# Fitting a minibinder to a hydrophobic patch with charged edges on YhjQ

This site on the cellulose synthase operon protein YhjQ from Idiomarina posed a mixed chemical problem. A binder had to cover leucine, isoleucine, proline and tyrosine side chains while accommodating the acids, amides and arginine around them, groups that are costly to bury without a partner. Nothing here was measured: both the structures and the binding outcomes are computed predictions.

Target sequence: MAIITVQSVFSGAGATTIAANLSNALLRQGTKLSTVDACSHNDLRLWYGMPLAQSGGWALGYLGKAPDSREFAFRSDFGATFLPLGEVSDKYDELTTQIESDPQQWLSWLKAGNDDWLIINLPSHCARLYQALIPYVDLHLSVWQAEPRVYPRMQQFINKQNLHSEVPNAFVFQENGVAPQLELNRDISNIINHELADEVLSPVGIMRDQHITEALATQQSCYEYSIAASANADFVELANWVVKKCSPA

Starting binder sequence: GREYWRIALDLLAKILYWVEERNDDEEFVERLREYRERIRRALDDDDRAELRKVLRELYRFAGDNPENEDGEWLYDLVQVMIDQGVLSDDDDDS

Here is the predicted structure of the unmutated complex.
Amino acid sequence: MAIITVQSVFSGAGATTIAANLSNALLRQGTKLSTVDACSHNDLRLWYGMPLAQSGGWALGYLGKAPDSREFAFRSDFGATFLPLGEVSDKYDELTTQIESDPQQWLSWLKAGNDDWLIINLPSHCARLYQALIPYVDLHLSVWQAEPRVYPRMQQFINKQNLHSEVPNAFVFQENGVAPQLELNRDISNIINHELADEVLSPVGIMRDQHITEALATQQSCYEYSIAASANADFVELANWVVKKCSPA
Amino acid sequence: GREYWRIALDLLAKILYWVEERNDDEEFVERLREYRERIRRALDDDDRAELRKVLRELYRFAGDNPENEDGEWLYDLVQVMIDQGVLSDDDDDS
Repeated sequence: MAIITVQSVFSGAGATTIAANLSNALLRQGTKLSTVDACSHNDLRLWYGMPLAQSGGWALGYLGKAPDSREFAFRSDFGATFLPLGEVSDKYDELTTQIESDPQQWLSWLKAGNDDWLIINLPSHCARLYQALIPYVDLHLSVWQAEPRVYPRMQQFINKQNLHSEVPNAFVFQENGVAPQLELNRDISNIINHELADEVLSPVGIMRDQHITEALATQQSCYEYSIAASANADFVELANWVVKKCSPA
Repeated sequence: GREYWRIALDLLAKILYWVEERNDDEEFVERLREYRERIRRALDDDDRAELRKVLRELYRFAGDNPENEDGEWLYDLVQVMIDQGVLSDDDDDS
């Protein structure tokens, strides 16, 4: 049983992509899990083929004091279960405030009395959710991409979190969109990784792969879209590492 | 390995070029090109004093152009480089 959070350092870094495709790889390897969308964009559903007209989700049920999360789960055609956020736009701040005030109660509500893994997709701009949840998670994937605008944001984030000297055991930077053939991307990636301690780095970068974009356009995981996609190997390798990282010694 | 500040300033020059290729403000772009060329020349000449001067001038320039879509994040970028001591020599001689 593990609780994993996934959060982008900046909007567009790809936390939702990582959450969906890591969950698919874990599921295919035999892990029992639920993937939870806690991001205000409500976009995780696109990876599970949920009809866009369908408005259901866990957030209003939680605010409305439903006994647990079970009735809000959606099951995809390929057998994956996830908890969509739902339409909550004007109540999102109320939702996050309640979670921040008692994160263990929220996590218990999500678990619904089972031992399944939780993969939680967090909003990119909500540092307070991160801070409230980090004491209770087994792994936090902080997702970034090596692009020019990222450098100051990454450095500010590293300094603010004091990641040079005091790092939560659960915290790991997860590089997405790796493009080593592009000199500027490679240079930015190298300099960021030079500044970070090895123990805060995921050993697996997710390569930039057009199949990921195409899979999303068809509302499928990358694997379901194309078995041959090179990104599948990256997600399998990441899943292998995650299982090892989160397994009891 | 190679001095970290040389790697960081080489990256800054590459980032400035990336902005020059994409920013629509011709006057802003021309100023960035001038800074980039000065950085490249100072790196070649190992001219640490000129690098410090250009970095401070670029910082001020970016801060004076907050309405340009790239001004604010370039200001933050140069701020981070200064704070990290990219050119960490004492220059308390003024």

The binder had 94 residues, so every residue numbered above that belongs to the target. It met YhjQ through helices 1 and 4. A script chose the swaps, applying each set to the best sequence so far, the working design.

## The proline patch and the acidic edge

The first design changed I to V at position 15 and D to E at position 76. The binder's I15 had grazed target L184, and D76 had rested against P152. The pair ranked worse than the start. V15 now met P148 and E76 stayed on P152, so the contacts offered no clear explanation.

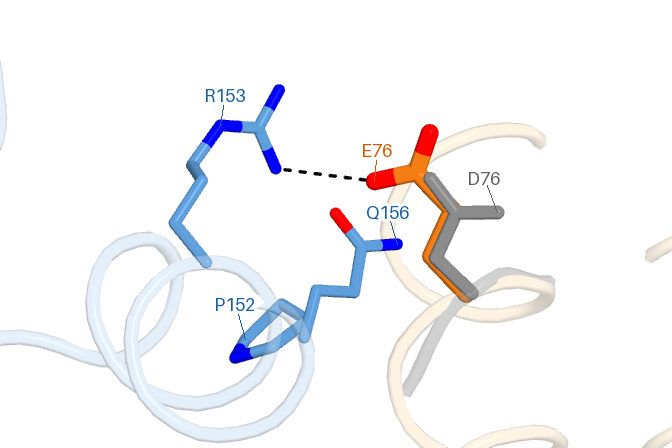
D to E at position 76 near target P152, R153 and Q156, with the old side chain gray, the new one orange and the target's residues blue. Each close-up shows one of several predicted models, with close polar atoms joined by dashes; a bond that most other predictions lack is treated as absent in the text.

Next came W to Y at position 18, where the helix 1 tryptophan lay against target P148 and L184. This design ranked far worse, and it could not be placed on the target with confidence. The broad indole probably spanned those two nonpolar residues in a way that the smaller, more polar phenol could not.

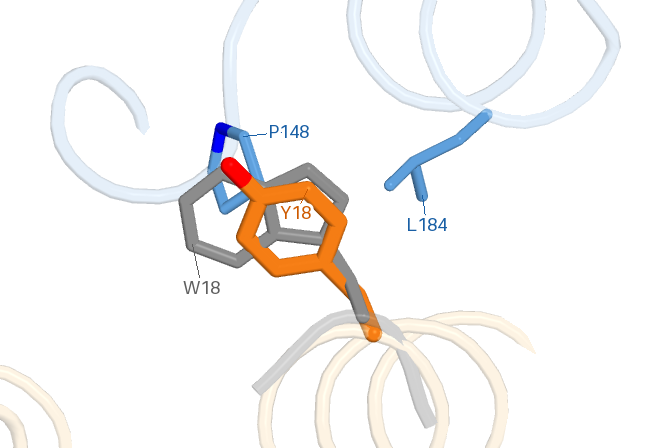
W to Y at position 18, beside target P148 and L184.

Another design paired K to R at position 14 with V to Q at position 80. K14 had formed salt bridges with target E183 and D187, while V80 sat against P152 and Q155. The swaps were predicted to impair binding severely, leaving no reliable pose. Arginine's different geometry or an amide at a nonpolar contact could have been responsible; the two were not separated.

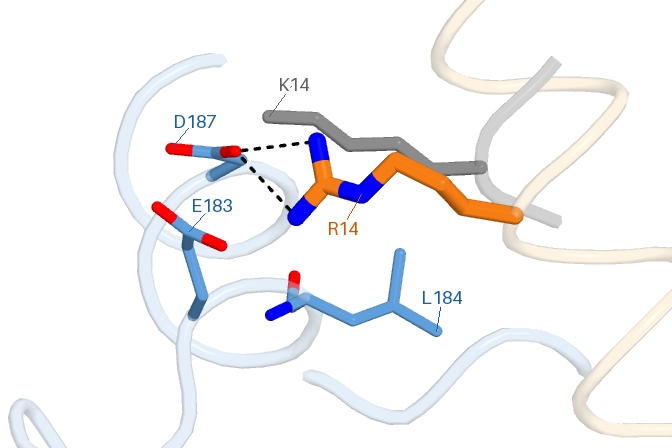
K to R at position 14, with target E183, L184 and D187.

## Around target I191, Y151 and R149

On helix 1, A to V at position 8 enlarged a residue that only brushed target I191. It ranked better and became the working design. V8 made no persistent target contact, so the gain had no obvious source at the interface, though the extra bulk may have supported neighboring side chains.

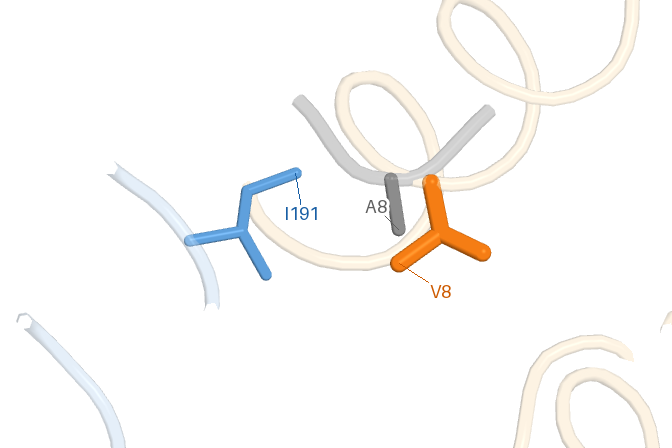
A to V at position 8, near target I191.

With V8 in place, Q to L at position 84 replaced a helix 4 amide that was hydrogen bonded to target Y151 and Q155. The design was predicted to bind more weakly. L84 only skimmed Y151, and the binder's V80 lost its contact with P152. Apparently leucine gave up polar interactions and recovered little packing in exchange.

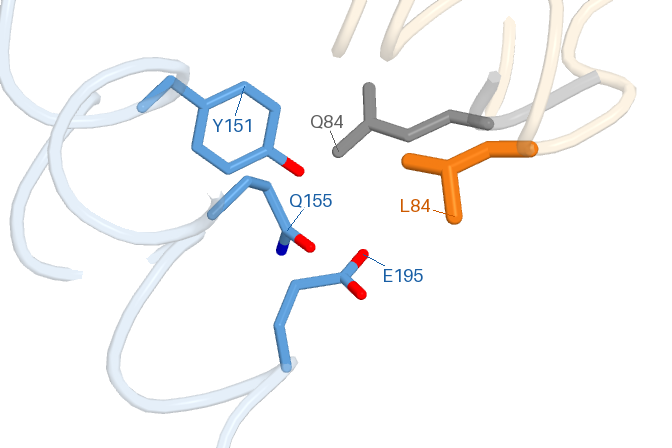
Q to L at position 84, among target Y151, Q155 and E195.

In a binder loop, E to F at position 69 altered a residue in glancing contact with target R149. The ranking was far worse, and no dependable pose emerged. Removing an acid near arginine or exposing a phenyl ring may have hurt, but so light a contact hardly explained so large a loss.

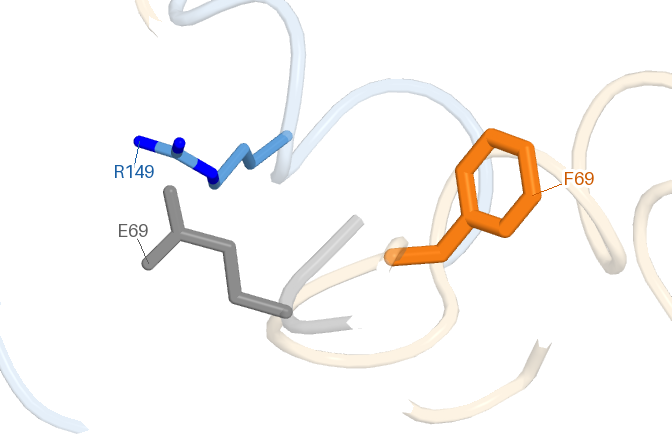
E to F at position 69, laid onto the earlier design's pose beside target R149.

## The face and flank of helix 1

The next design combined L to A at position 11 with D to T at position 76. L11 had nestled among target Y151, I188 and I191, and D76 lay on P152. Together the swaps ranked worse. A11 made only faint contact with L184, D187 and I191, while T76 kept P152. The binder's Y4 and V8 gained packing on H194 and I191 respectively, but W73 lost P148 and V80 lost P152. The missing leucine bulk plausibly shifted the whole interface, although the threonine may have contributed.

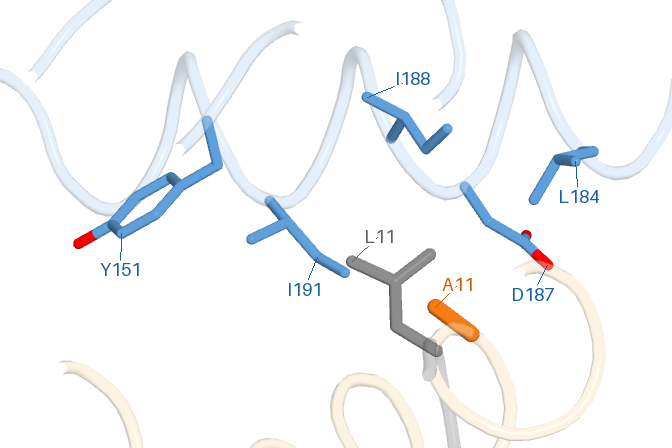
L to A at position 11, with target Y151, L184, D187, I188 and I191.

Y to A at position 17 removed a ring that had no lasting contact with the target. The ranking was essentially unchanged, and the working design stayed as it was. A17 made no regular contact either, suggesting that this position contributed little.

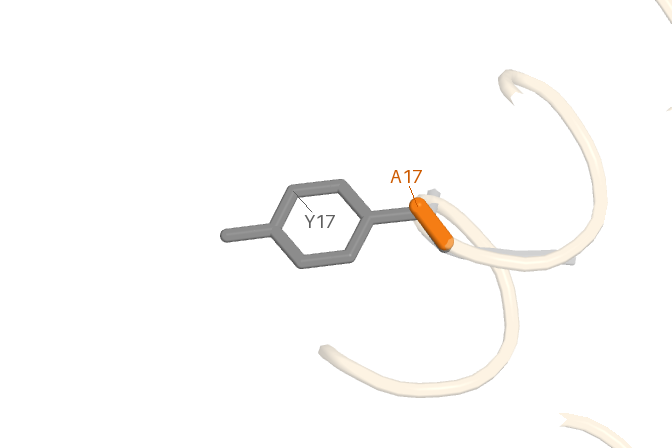
Y to A at position 17, with no target residue close enough to be drawn.

Y to A at position 17 then returned alongside V to L at position 8, neither old residue having held a target contact. This combination was predicted to improve binding, and both swaps were carried forward. L8 reached target Y151 and I191, while A17 remained uninvolved. The binder's Y4 gained packing against H194, and its R22 came near the similarly charged R149. Since the alanine alone had been neutral, leucine's longer reach was the likely benefit.

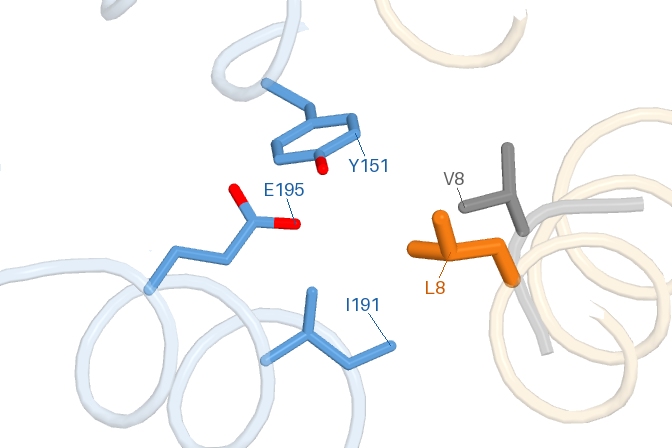
V to L at position 8, near target Y151, I191 and E195.

## Where helices 1 and 4 share target Y151

Three swaps followed together: L to V at position 8, R to E at position 40 and V to A at position 80. L8 had touched target Y151 and I191, V80 had covered Y151, P152 and Q155, and R40 on helix 2 had no regular partner on the target. The design ranked worse. V8 merely brushed I191, A80 kept only Q155 and E40 stayed out of contact, although the binder's I15 gained P148. Trimming two side chains around Y151 probably cost packing, but an effect of the charge reversal could not be excluded.

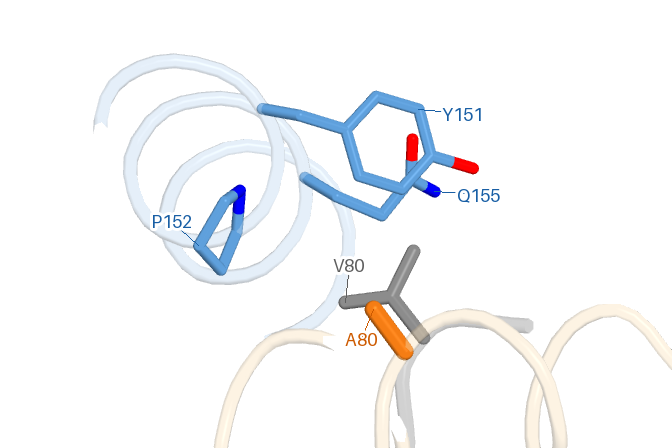
V to A at position 80, with target Y151, P152 and Q155.

A related design made L to V at position 8, V to A at position 80 and Q to K at position 84. L8 and V80 had the contacts just described, while Q84 by now only grazed target Y151 and E195. Weaker binding was predicted. K84 formed a salt bridge with E195, but V8 and A80 made only light contacts, and the binder's D76 lost a hydrogen bond to Q156. The looser packing seemed to outweigh anything the new ion pair offered.

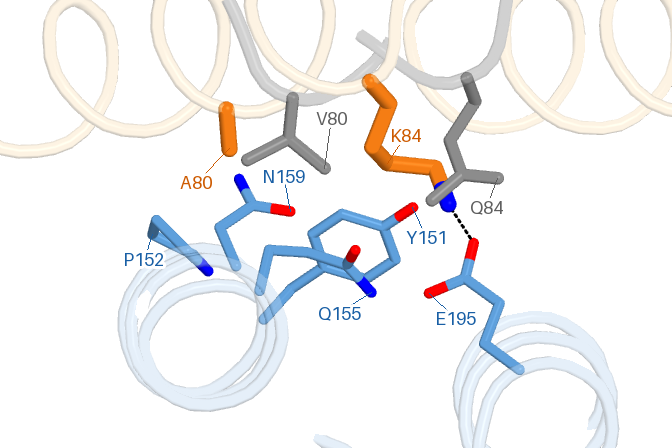
V to A at position 80 and Q to K at position 84, with target Y151, P152, Q155, N159 and E195.

L to F at position 8 put a ring where leucine had met target Y151 and I191. It ranked worse. F8 only skimmed Y151, I191 and E195, and the binder's Y4 lost its packing against E195. The space appeared to suit a flexible aliphatic chain better than a larger, rigid ring.

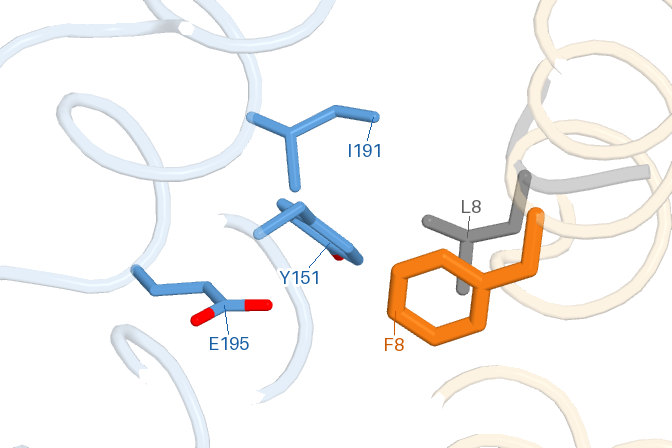
L to F at position 8, beside target Y151, I191 and E195.

## The nonpolar center

L to F at position 58 arrived with L to M at position 77. L58, on helix 3, had no sustained target contact, whereas L77 lay across Y151 and P152. Predicted binding changed little. F58 stayed off the target, M77 retained only P152, and the binder's R22 was no longer close to R149. Methionine was probably an adequate nonpolar substitute, but neither swap was kept.

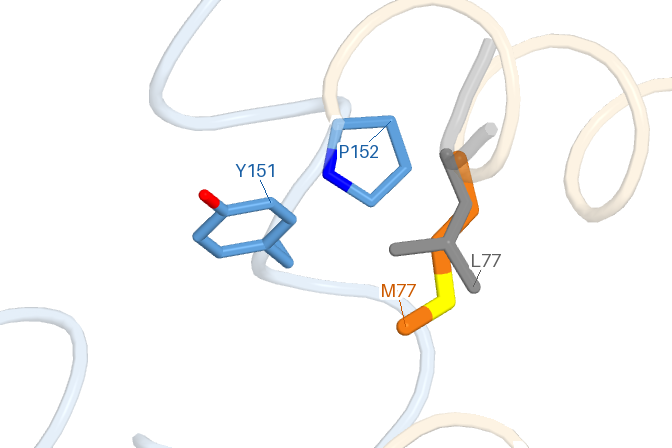
L to M at position 77, against target Y151 and P152.

At position 11, L to R replaced the leucine seated on target I188 and I191. This design was predicted to bind far more weakly and had no trustworthy pose. Burying a charge against two isoleucines would be expensive, and together with the earlier alanine design this suggested a need for nonpolar bulk here.

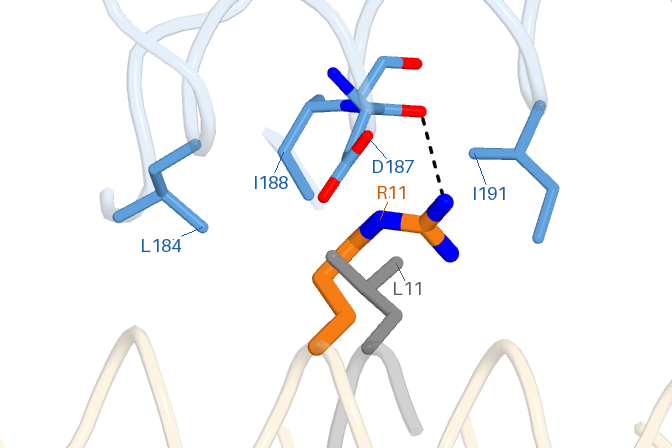
L to R at position 11, with target L184, D187, I188 and I191.

## The two ends of helix 4

D to Y at position 70 exchanged an aspartate that formed a salt bridge with target R149. The design ranked about the same and was not adopted. Y70 lay against R149 and hydrogen bonded to it, while the binder's E69 took over the salt bridge. Elsewhere L11 and I15 gained packing, but Y4 lost H194 and D76 lost its bond to Q156. These gains and losses may simply have cancelled.

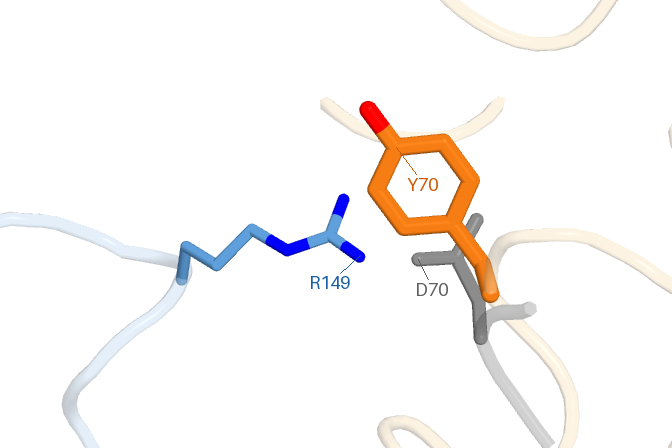
D to Y at position 70, beside target R149.

Another design brought together A to G at position 42, V to A at position 80 and Q to K at position 84. A42 on helix 2 had no stable target contact, V80 covered Y151, P152 and Q155, and Q84 lightly touched Y151 and E195. It was predicted to bind more tightly and became the working design. A80 sat against Y151 and Q155, K84 paired with E195, and G42 remained out of contact. The earlier design with A80 and K84 had carried V8 and A42, so the salt bridge may have paid off only with L8 supporting the packing, though a role for glycine remained possible.

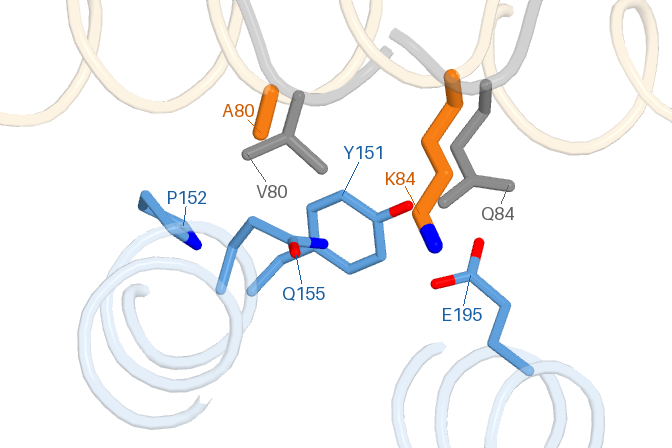
V to A at position 80 and Q to K at position 84, with target Y151, P152, Q155 and E195.

## The whole interface

That last design was the best overall, ranking far better than the start, with a confidently predicted interface. Its new residues were L8, A17, G42, A80 and K84.

Final binder sequence: GREYWRILLDLLAKILAWVEERNDDEEFVERLREYRERIRRGLDDDDRAELRKVLRELYRFAGDNPENEDGEWLYDLVQAMIDKGVLSDDDDDS

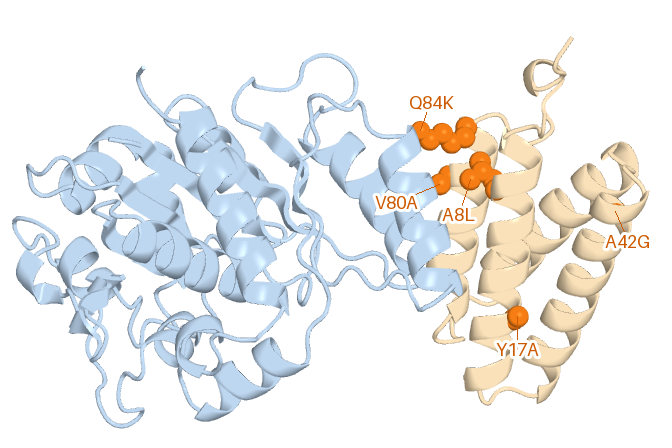
The final complex, with the target pale blue, the binder pale orange and side chains that differ from the start as orange spheres.

The predictions favored a nonpolar center, with the binder's I7 and L11 on the target's isoleucines, W18 across P148, R149 and L184, and L77 and a small nonpolar residue at position 80 against Y151. Leucine was preferred at position 8, although its direct contacts did not persist in the final model. Around that center they favored complementary charges: K14 with E183 and D187, K84 with E195, and an acid near R149. Y4 and W73 added aromatic contacts but were never varied.

The clearest things to avoid were a charge at position 11, a smaller ring at 18, phenylalanine at 8 or 69, and leucine at 84. In these models, YhjQ wanted closely fitted nonpolar side chains in the middle and polar partners at the rim.